The target was a cupin domain-containing protein from Fusobacteriaceae, or possibly one domain of it. Its binding site combined a hydrophobic patch, formed largely by helices, with surrounding loops that offered polar and charged groups.

Target sequence: MNNINIGSKIREFRLSKKFSLKALAEAAGVSSSLLSQIEKGSANPSINTIKHIADVLDTPLFLFFKNEAPMDSFIVRKEERRSMSFFKGEGTSYELLTPDLSGDIEFMILSLQPGTESSDKRREHKGEEVAYILEGSVKLYLEGEKFTLLQGDSAKINPAMKHKWKNEGEEDAKIIFAINPPCF

Starting binder, a 64-residue minibinder with three helices: GDITVKELIDIAKEGFKKLLSIDEVVDIIAEQMDVPPNSYELYVIREIVKEIYRLEAEEYFKNQ

A model of the two together, with the target as the first chain:
């Protein structure tokens, strides 16, 4: 299902700025028929066309793509965290600690059952990573070195440093981490 | 290069499916649109791709 409805946002901004459909169409250099179709979602305009509309409305173009968010959508409750699997391994899971993946910070919990390891699909990334051990103990393999981290320990992993997390202990481990910019 | 709204959205959706970063998708779109580096247009494209990624993530998690 496509949830992106730029036409309704354009109409919303047009009405708030007190433009008739005809007046906005004329100022933006498009026909009233085309603008009507754009607002209804029945046209596929070029980016340049909607840029001209945005300029007339004195509105940043990207706001046409944004949905209004209720205030509680900024909060992630523990029981409503979204789970992700980057690999099809058992005993390893990722939970998203932000409402979505669109921000400048990737913020997650990595959970590792005994004997499991982090996804190494990305052994290095350009983002700076910081991590904190929430539960258990874990090995951090970092640029050929190995470190045992216990609950309460933290680490900073500089951009592009090769690394992997592995639970070589006998109890579950959890690592909270943030990456800026996100790996996604 | 000018692209349509649908083309921009489709590029970002494919990037999400392929697990590309937002920056990688922005680079693809900027190249097709001949948008210079460090431009306001690039910032606008990035903000659009961020929102598309947010919506794709919502759809992905809704189906789990």

All structures and binding outcomes here were computed predictions, and none was measured in an experiment. Initially, the binder's N-terminus lay along target Asn44 to Asn48, while its third helix crossed target Leu61, Phe62 and Phe65 and reached the loops around target Met84 and Asp100. Each round introduced binder mutations into the best design so far and was judged against it. Only improvements were carried forward.

Round 1 tested p.Ser21Gly + p.Tyr43Lys. Binder Ser21, in a loop, grazed target Phe184, and binder Tyr43, in the third helix, rested against target Phe62. The sequence containing these mutations was predicted to bind more loosely. Gly21 remained marginal, Lys43 found no lasting partner, and binder Val44 also lost target Phe62. Uncovering that aromatic ring was the likeliest cost.

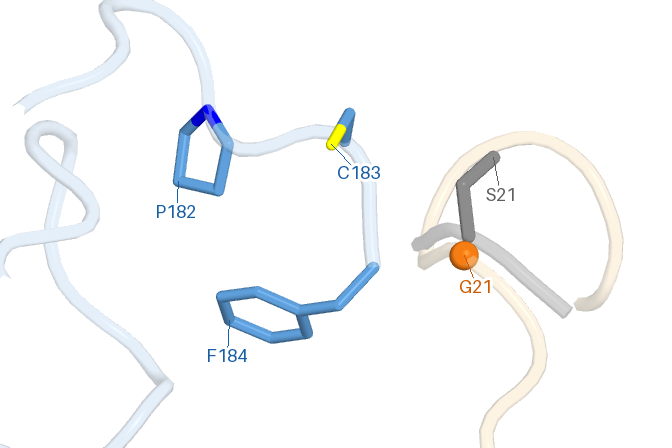
The p.Ser21Gly site near target Pro182, Cys183 and Phe184, with the old residue gray, the new one orange and the target's residues blue. Each close-up shows one of several predicted models, with close polar atoms joined by dashes; some don't hold up in repeat predictions, and the text doesn't count them.

Round 2 combined p.Thr4Leu + p.Ile52Glu. Binder Thr4, in the N-terminal loop, hydrogen-bonded to target Asn44, while Ile52, in the binder's third helix, touched target Ile4. This variant was expected to bind far more weakly. It could not be placed reliably on the target, so its contacts were unknown. Losing threonine's hydroxyl or putting a charge beside a hydrophobic residue could each have contributed.

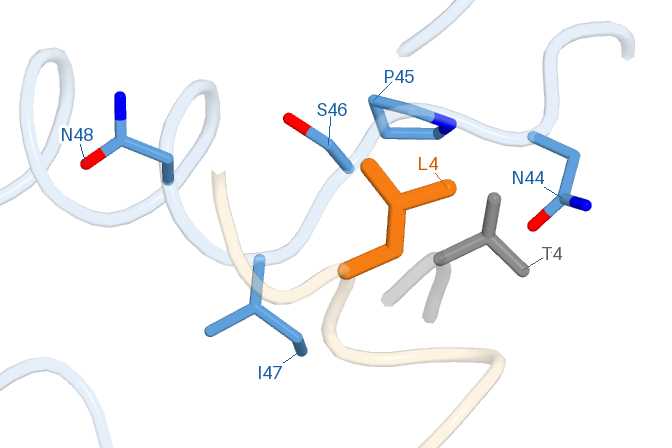
The p.Thr4Leu mutation, overlaid on the earlier pose, beside target Asn44 to Asn48.

Round 3 introduced p.Tyr43Met + p.Phe61Ile at opposite ends of the third helix. The tyrosine covered target Phe62, and the phenylalanine lay against target Arg82, Ser83 and Met84. The pair yielded a looser predicted binder. Neither replacement kept a stable contact, and binder Val44 again lost target Phe62. Hydrophobicity alone apparently could not replace the reach and flat surface of the rings.

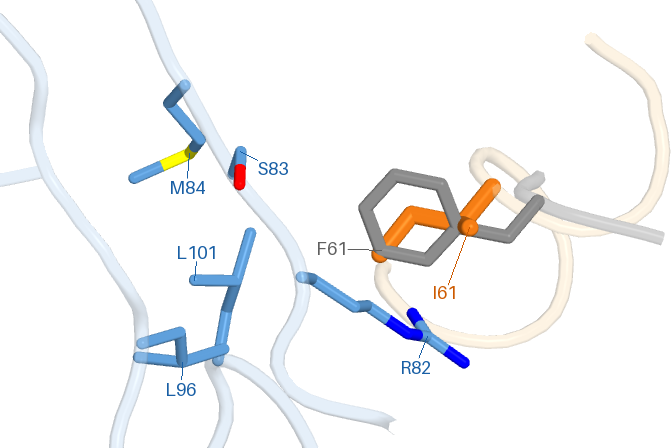
The p.Phe61Ile mutation with target Arg82, Ser83 and Met84.

Round 4 made p.Ile22Met + p.Tyr43Gly. The isoleucine, in the second helix, only brushed target Phe184, whereas the tyrosine leaned on target Phe62. Afterward, the binder was predicted to hold on more loosely. Neither new residue engaged the target, and binder Val44 lost target Phe62 once more. That recurring loss suggested Tyr43 helped seat its neighbor, although it was never mutated alone.

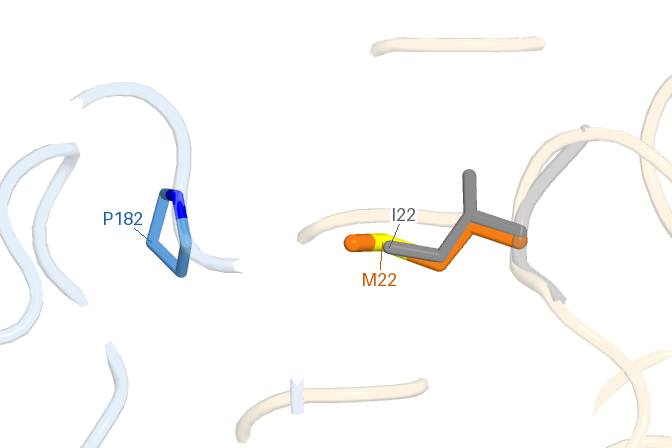
The p.Ile22Met mutation near target Pro182, with the old binder overlaid on the new pose.

Round 5 tried p.Glu41Trp + p.Ile48Asp in the third helix. The glutamate formed a salt bridge with target Lys51, and the isoleucine nestled among target Leu61, Phe62 and Phe65. Given these mutations, the binder was expected to bind much worse. No trustworthy bound arrangement emerged. Burying a carboxylate costs it its surrounding water, so Asp48 was a plausible culprit, as was removing the salt bridge.

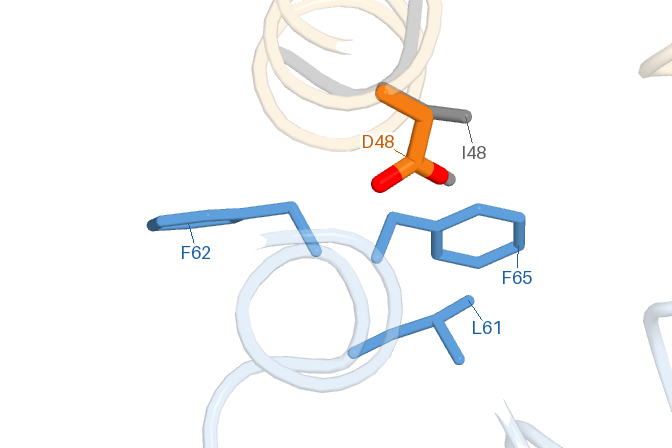
The p.Ile48Asp mutation, overlaid on the earlier pose, among target Leu61, Phe62 and Phe65.

Round 6 tested p.Val5Thr + p.Phe61Tyr. The valine, in the first helix, fitted against target Ile6, Pro45, Ile50 and Phe65, while the phenylalanine met target Arg82 to Met84. The resulting sequence bound more loosely in the prediction. Thr5 hydrogen-bonded to the backbone of target Pro45 but lost valine's packing, and Tyr61 shifted to target Glu80 and Pro99. Binder Arg54 also lost its salt bridge to target Asp100. Threonine resembles valine in shape, so its polarity may have been the problem there.

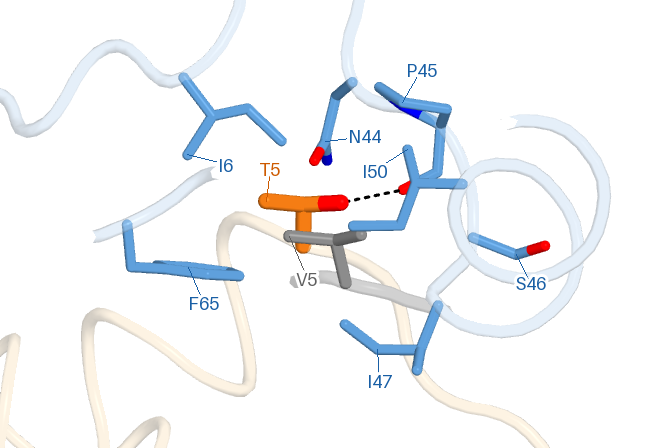
The p.Val5Thr mutation with target Ile6, Pro45, Ile50 and Phe65.

Round 7 brought p.Glu41Asp + p.Val44Gln + p.Gln64Glu. Binder Glu41 paired with target Lys51, binder Val44 touched target Leu61 and Phe62, and the terminal glutamine had no regular partner. The variant was expected to bind more tightly and became the best design so far. Asp41 kept the salt bridge, and Glu64 stayed free. Gln44 preserved the packing while adding hydrogen bonds to the backbone of target Leu61 and Phe62. An amide suits exposed backbone beside a hydrophobic patch, which may have helped, though the mutations were not separated.

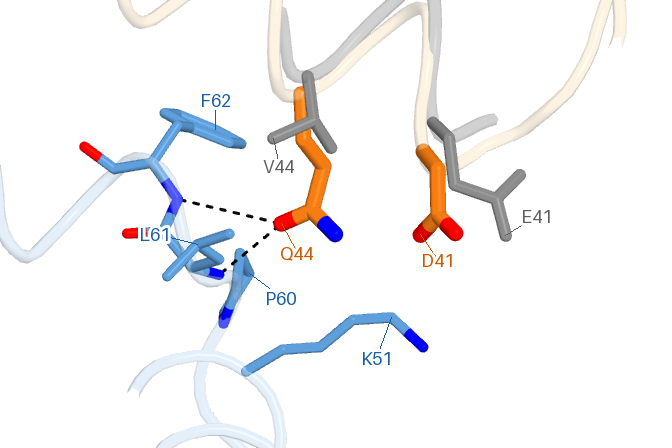
The p.Glu41Asp + p.Val44Gln mutations with target Lys51, Leu61 and Phe62.

Round 8 applied p.Val5Gln + p.Leu55Gln. The valine occupied the pocket around target Ile6 and Phe65, and the leucine, in the third helix, touched target Ile4. The mutations yielded a looser predicted binder. Gln5 kept most of valine's contacts but lost target Phe65, while Gln55 still reached target Ile4. Polar amides probably matched these greasy surfaces less well, even where contact persisted.

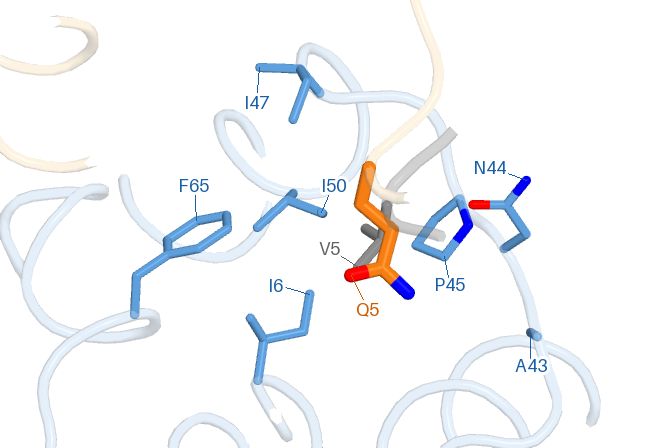
The p.Val5Gln mutation among target Ile6, Pro45, Ile50 and Phe65.

Round 9 made p.Glu51Lys + p.Glu59Gln in the third helix. Binder Glu51 lay against target Lys66 and hydrogen-bonded to the backbone of target Asn67, while binder Glu59 touched target Met1. Afterward, the modelled hold was looser. Both replacements merely skimmed the target, and binder Lys50 lost its salt bridge to target Asp104. Repulsion between the new lysine and target Lys66 was a reasonable explanation.

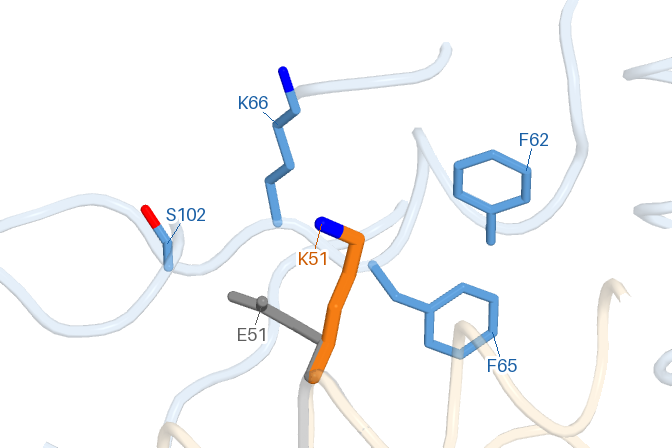
The p.Glu51Lys mutation near target Phe65, Lys66 and Ser102, with the old binder overlaid on the new pose.

Round 10 combined p.Asp2His + p.Gln44Trp + p.Glu59Ser. The aspartate, in the N-terminal loop, hydrogen-bonded to target Ser46 and Asn48, the glutamine bonded to the backbone of target Leu61 and Phe62, and the glutamate met target Met1. With these mutations, the binder was predicted to bind far worse. His2 and Ser59 made only glancing contact, while Trp44 leaned on target Ile47 and Leu61. Its bulk apparently could not compensate for the hydrogen bonds lost at binder positions 2 and 44.

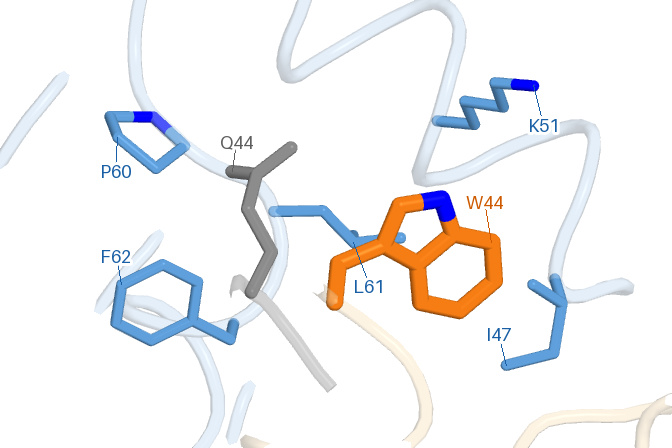
The p.Gln44Trp mutation with target Ile47, Leu61 and Phe62.

Round 11 tested p.Gln44Met + p.Glu47Phe. Both original residues touched target Phe62 from the third helix, with the glutamine also supplying its bonds to the backbone. This sequence was predicted to bind much more loosely. Met44 contacted target Pro60, Leu61 and Phe62 without hydrogen bonding. Binder Phe47 met target Phe62, but binder Tyr43 no longer did. The missing amide and competition between the rings might both have mattered.

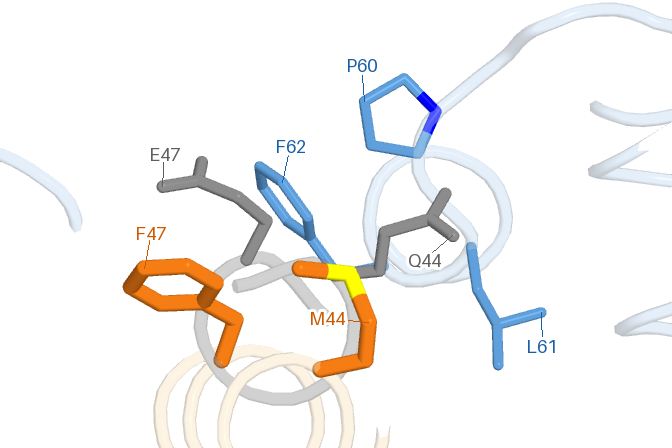
The p.Gln44Met + p.Glu47Phe mutations beside target Pro60, Leu61 and Phe62.

Round 12 introduced p.Met33Leu + p.Ala57Met. The methionine, in the second helix, rested on target Ile47, and the alanine, in the third, scarcely reached target Leu101. The variant was expected to bind more tightly, and both mutations were kept. Leu33 retained target Ile47, while Met57 extended to target Met84 and Leu101, plausibly filling space that alanine had left empty. Elsewhere, binder Phe16 gained contact with target Phe184, and binder Arg46 formed a salt bridge with target Asp104.

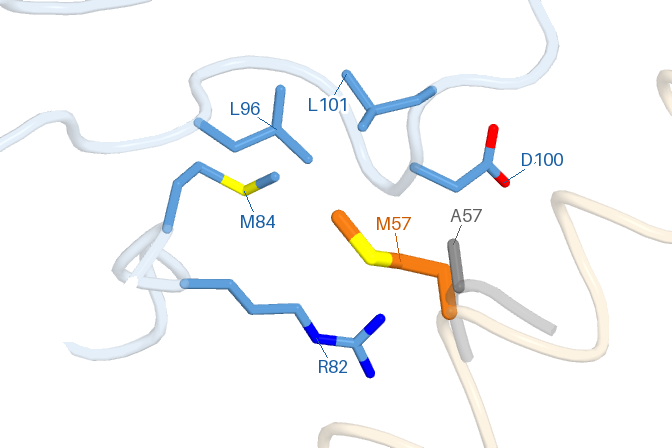
The p.Ala57Met mutation with target Met84, Leu96 and Leu101.

Round 13 applied p.Lys13Arg + p.Met57Phe. The lysine, in the first helix, brushed target Asn2, and the methionine lay against target Met84 and Leu101. The pair yielded a tighter predicted binder and was carried forward. Arg13 stayed peripheral, but Phe57 spread across target Met84, Asp100, Leu101, Ser102 and Phe184. Binder Tyr60 also engaged target Met84 and Ser85. The broad ring probably fitted between these loops better, although a contribution from arginine could not be excluded.

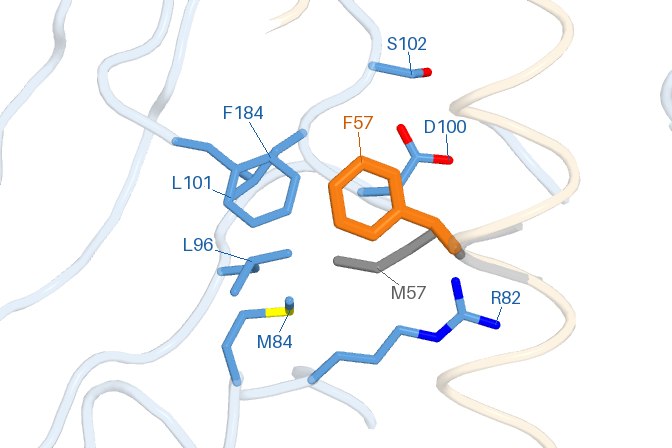
The p.Met57Phe mutation among target Met84, Asp100, Leu101, Ser102 and Phe184.

Round 14 made p.Leu33Tyr + p.Ile48Phe + p.Phe57Lys. The leucine touched target Ile47, the isoleucine sat against target Leu61, Phe62 and Phe65, and the phenylalanine bridged the loops around target Leu101. Afterward, the computed hold was far looser. The binder's placement was too uncertain to interpret. Larger rings may have crowded the helical patch, and lysine may have been a poor partner for target Met84 and Leu101.

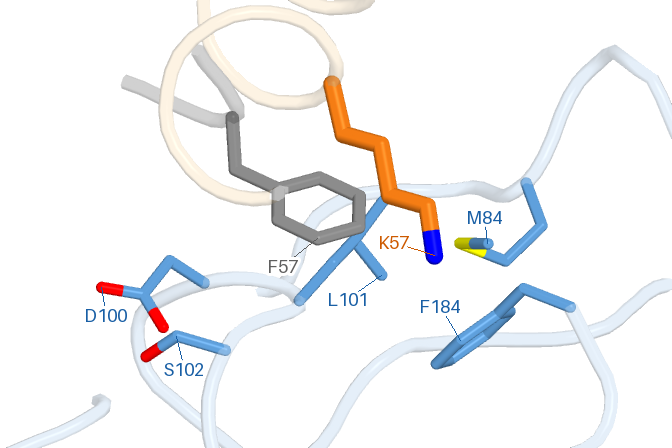
The p.Phe57Lys mutation with target Met84, Leu101 and Phe184.

Round 15 tried p.Leu20Phe + p.Phe57Met. The leucine, in a loop, grazed target Phe184, while binder Phe57 spanned target Met84, Asp100 to Ser102, and Phe184. Given this pair, the binder was expected to bind worse. Phe20 remained marginal, Met57 kept only target Asp100 and Leu101, and binder Tyr60 lost its packing on target Met84 and its bond to the backbone of target Ser85. This partial reversal of round 13 strengthened the case for a ring at position 57.

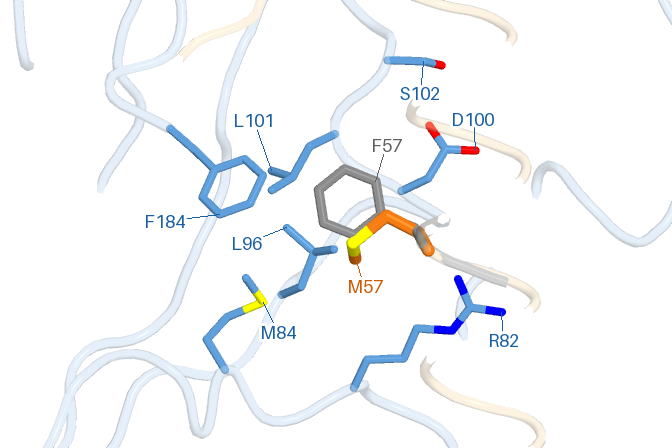
The p.Phe57Met mutation near target Met84, Asp100, Leu101 and Phe184.

Round 16 tested p.Ile9Leu + p.Tyr53Phe + p.Leu55Ser. Binder Ile9, in the first helix, and Leu55 both touched target Ile4, while binder Tyr53, in the third helix, met target Phe184. The sequence containing them was predicted to bind more loosely. Leu9 made only faint contact and Phe53 disengaged, though Ser55 still reached target Ile4. Binder Val5 also lost target Phe65. Even conservative replacements seemed able to disturb the fit, but their effects could not be separated from the serine's.

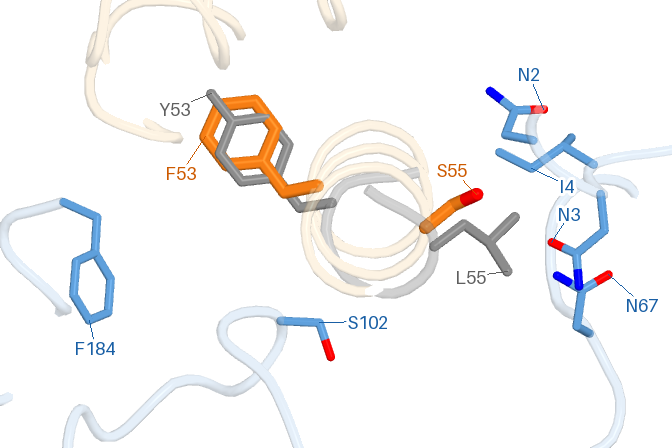
The p.Tyr53Phe + p.Leu55Ser mutations with target Ile4, Ser102 and Phe184.

Round 17 combined p.Leu55Phe + p.Phe57Leu + p.Phe61Val. The leucine touched target Ile4, binder Phe57 bridged the loops around target Leu101, and binder Phe61 met target Arg82, Met84 and Asp100. The variant was expected to bind more weakly. Phe55 hardly touched the target, Leu57 retained only target Leu101, and Val61 only target Arg82. The smaller side chains probably could not span the loops as the rings had.

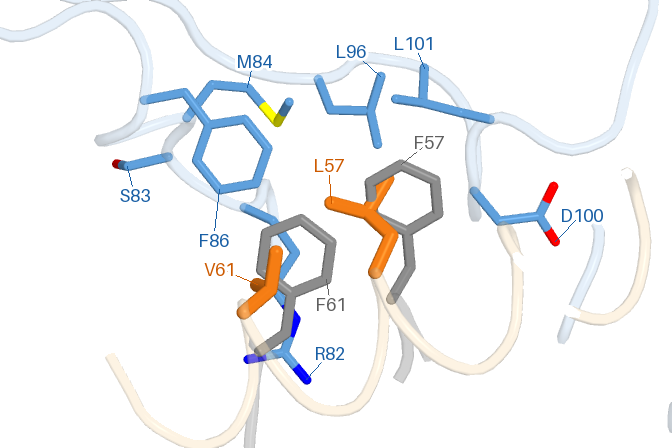
The p.Phe57Leu + p.Phe61Val mutations with target Arg82, Met84, Asp100 and Leu101.

The best design overall came from round 13 and carried p.Lys13Arg + p.Met33Leu + p.Glu41Asp + p.Val44Gln + p.Ala57Phe + p.Gln64Glu. It was predicted to bind far better than the starting design, with a confidently modelled interface.

Final sequence: GDITVKELIDIAREGFKKLLSIDEVVDIIAEQLDVPPNSYDLYQIREIVKEIYRLEFEEYFKNE

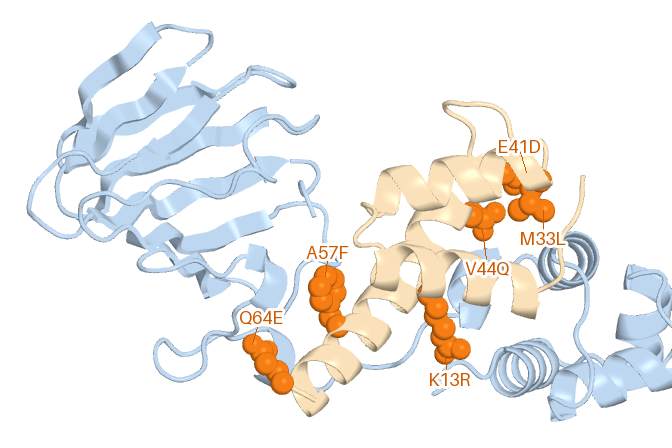
The whole final complex, with the target pale blue, the binder pale orange and side chains that differ from the start shown as orange spheres.

Because mutations always came in groups, the preferences at individual positions remained inferences. Against the target's hydrophobic patch and nearby Ile4, the predictions favored aliphatic binder residues: Val5, Ile9, Leu33, Ile48, Ile52 and Leu55. Around them, they favored matched polar groups, with binder Asp2 and Thr4 bonding to the target's Asn44 to Asn48 stretch, an acid at binder position 41 facing target Lys51, binder Gln44 reaching the backbone of target Leu61 and Phe62, and binder Glu51 beside target Lys66. They also favored aromatic rings, with binder Tyr43 on target Phe62 and binder Phe57 and Phe61 across the loops around target Met84 and Asp100. The changes to avoid were polar, charged or oversized side chains against the hydrophobic patch, hydrophobic replacements for binder Gln44, a positive charge at binder position 51, and loss of the rings at binder positions 43, 57 and 61.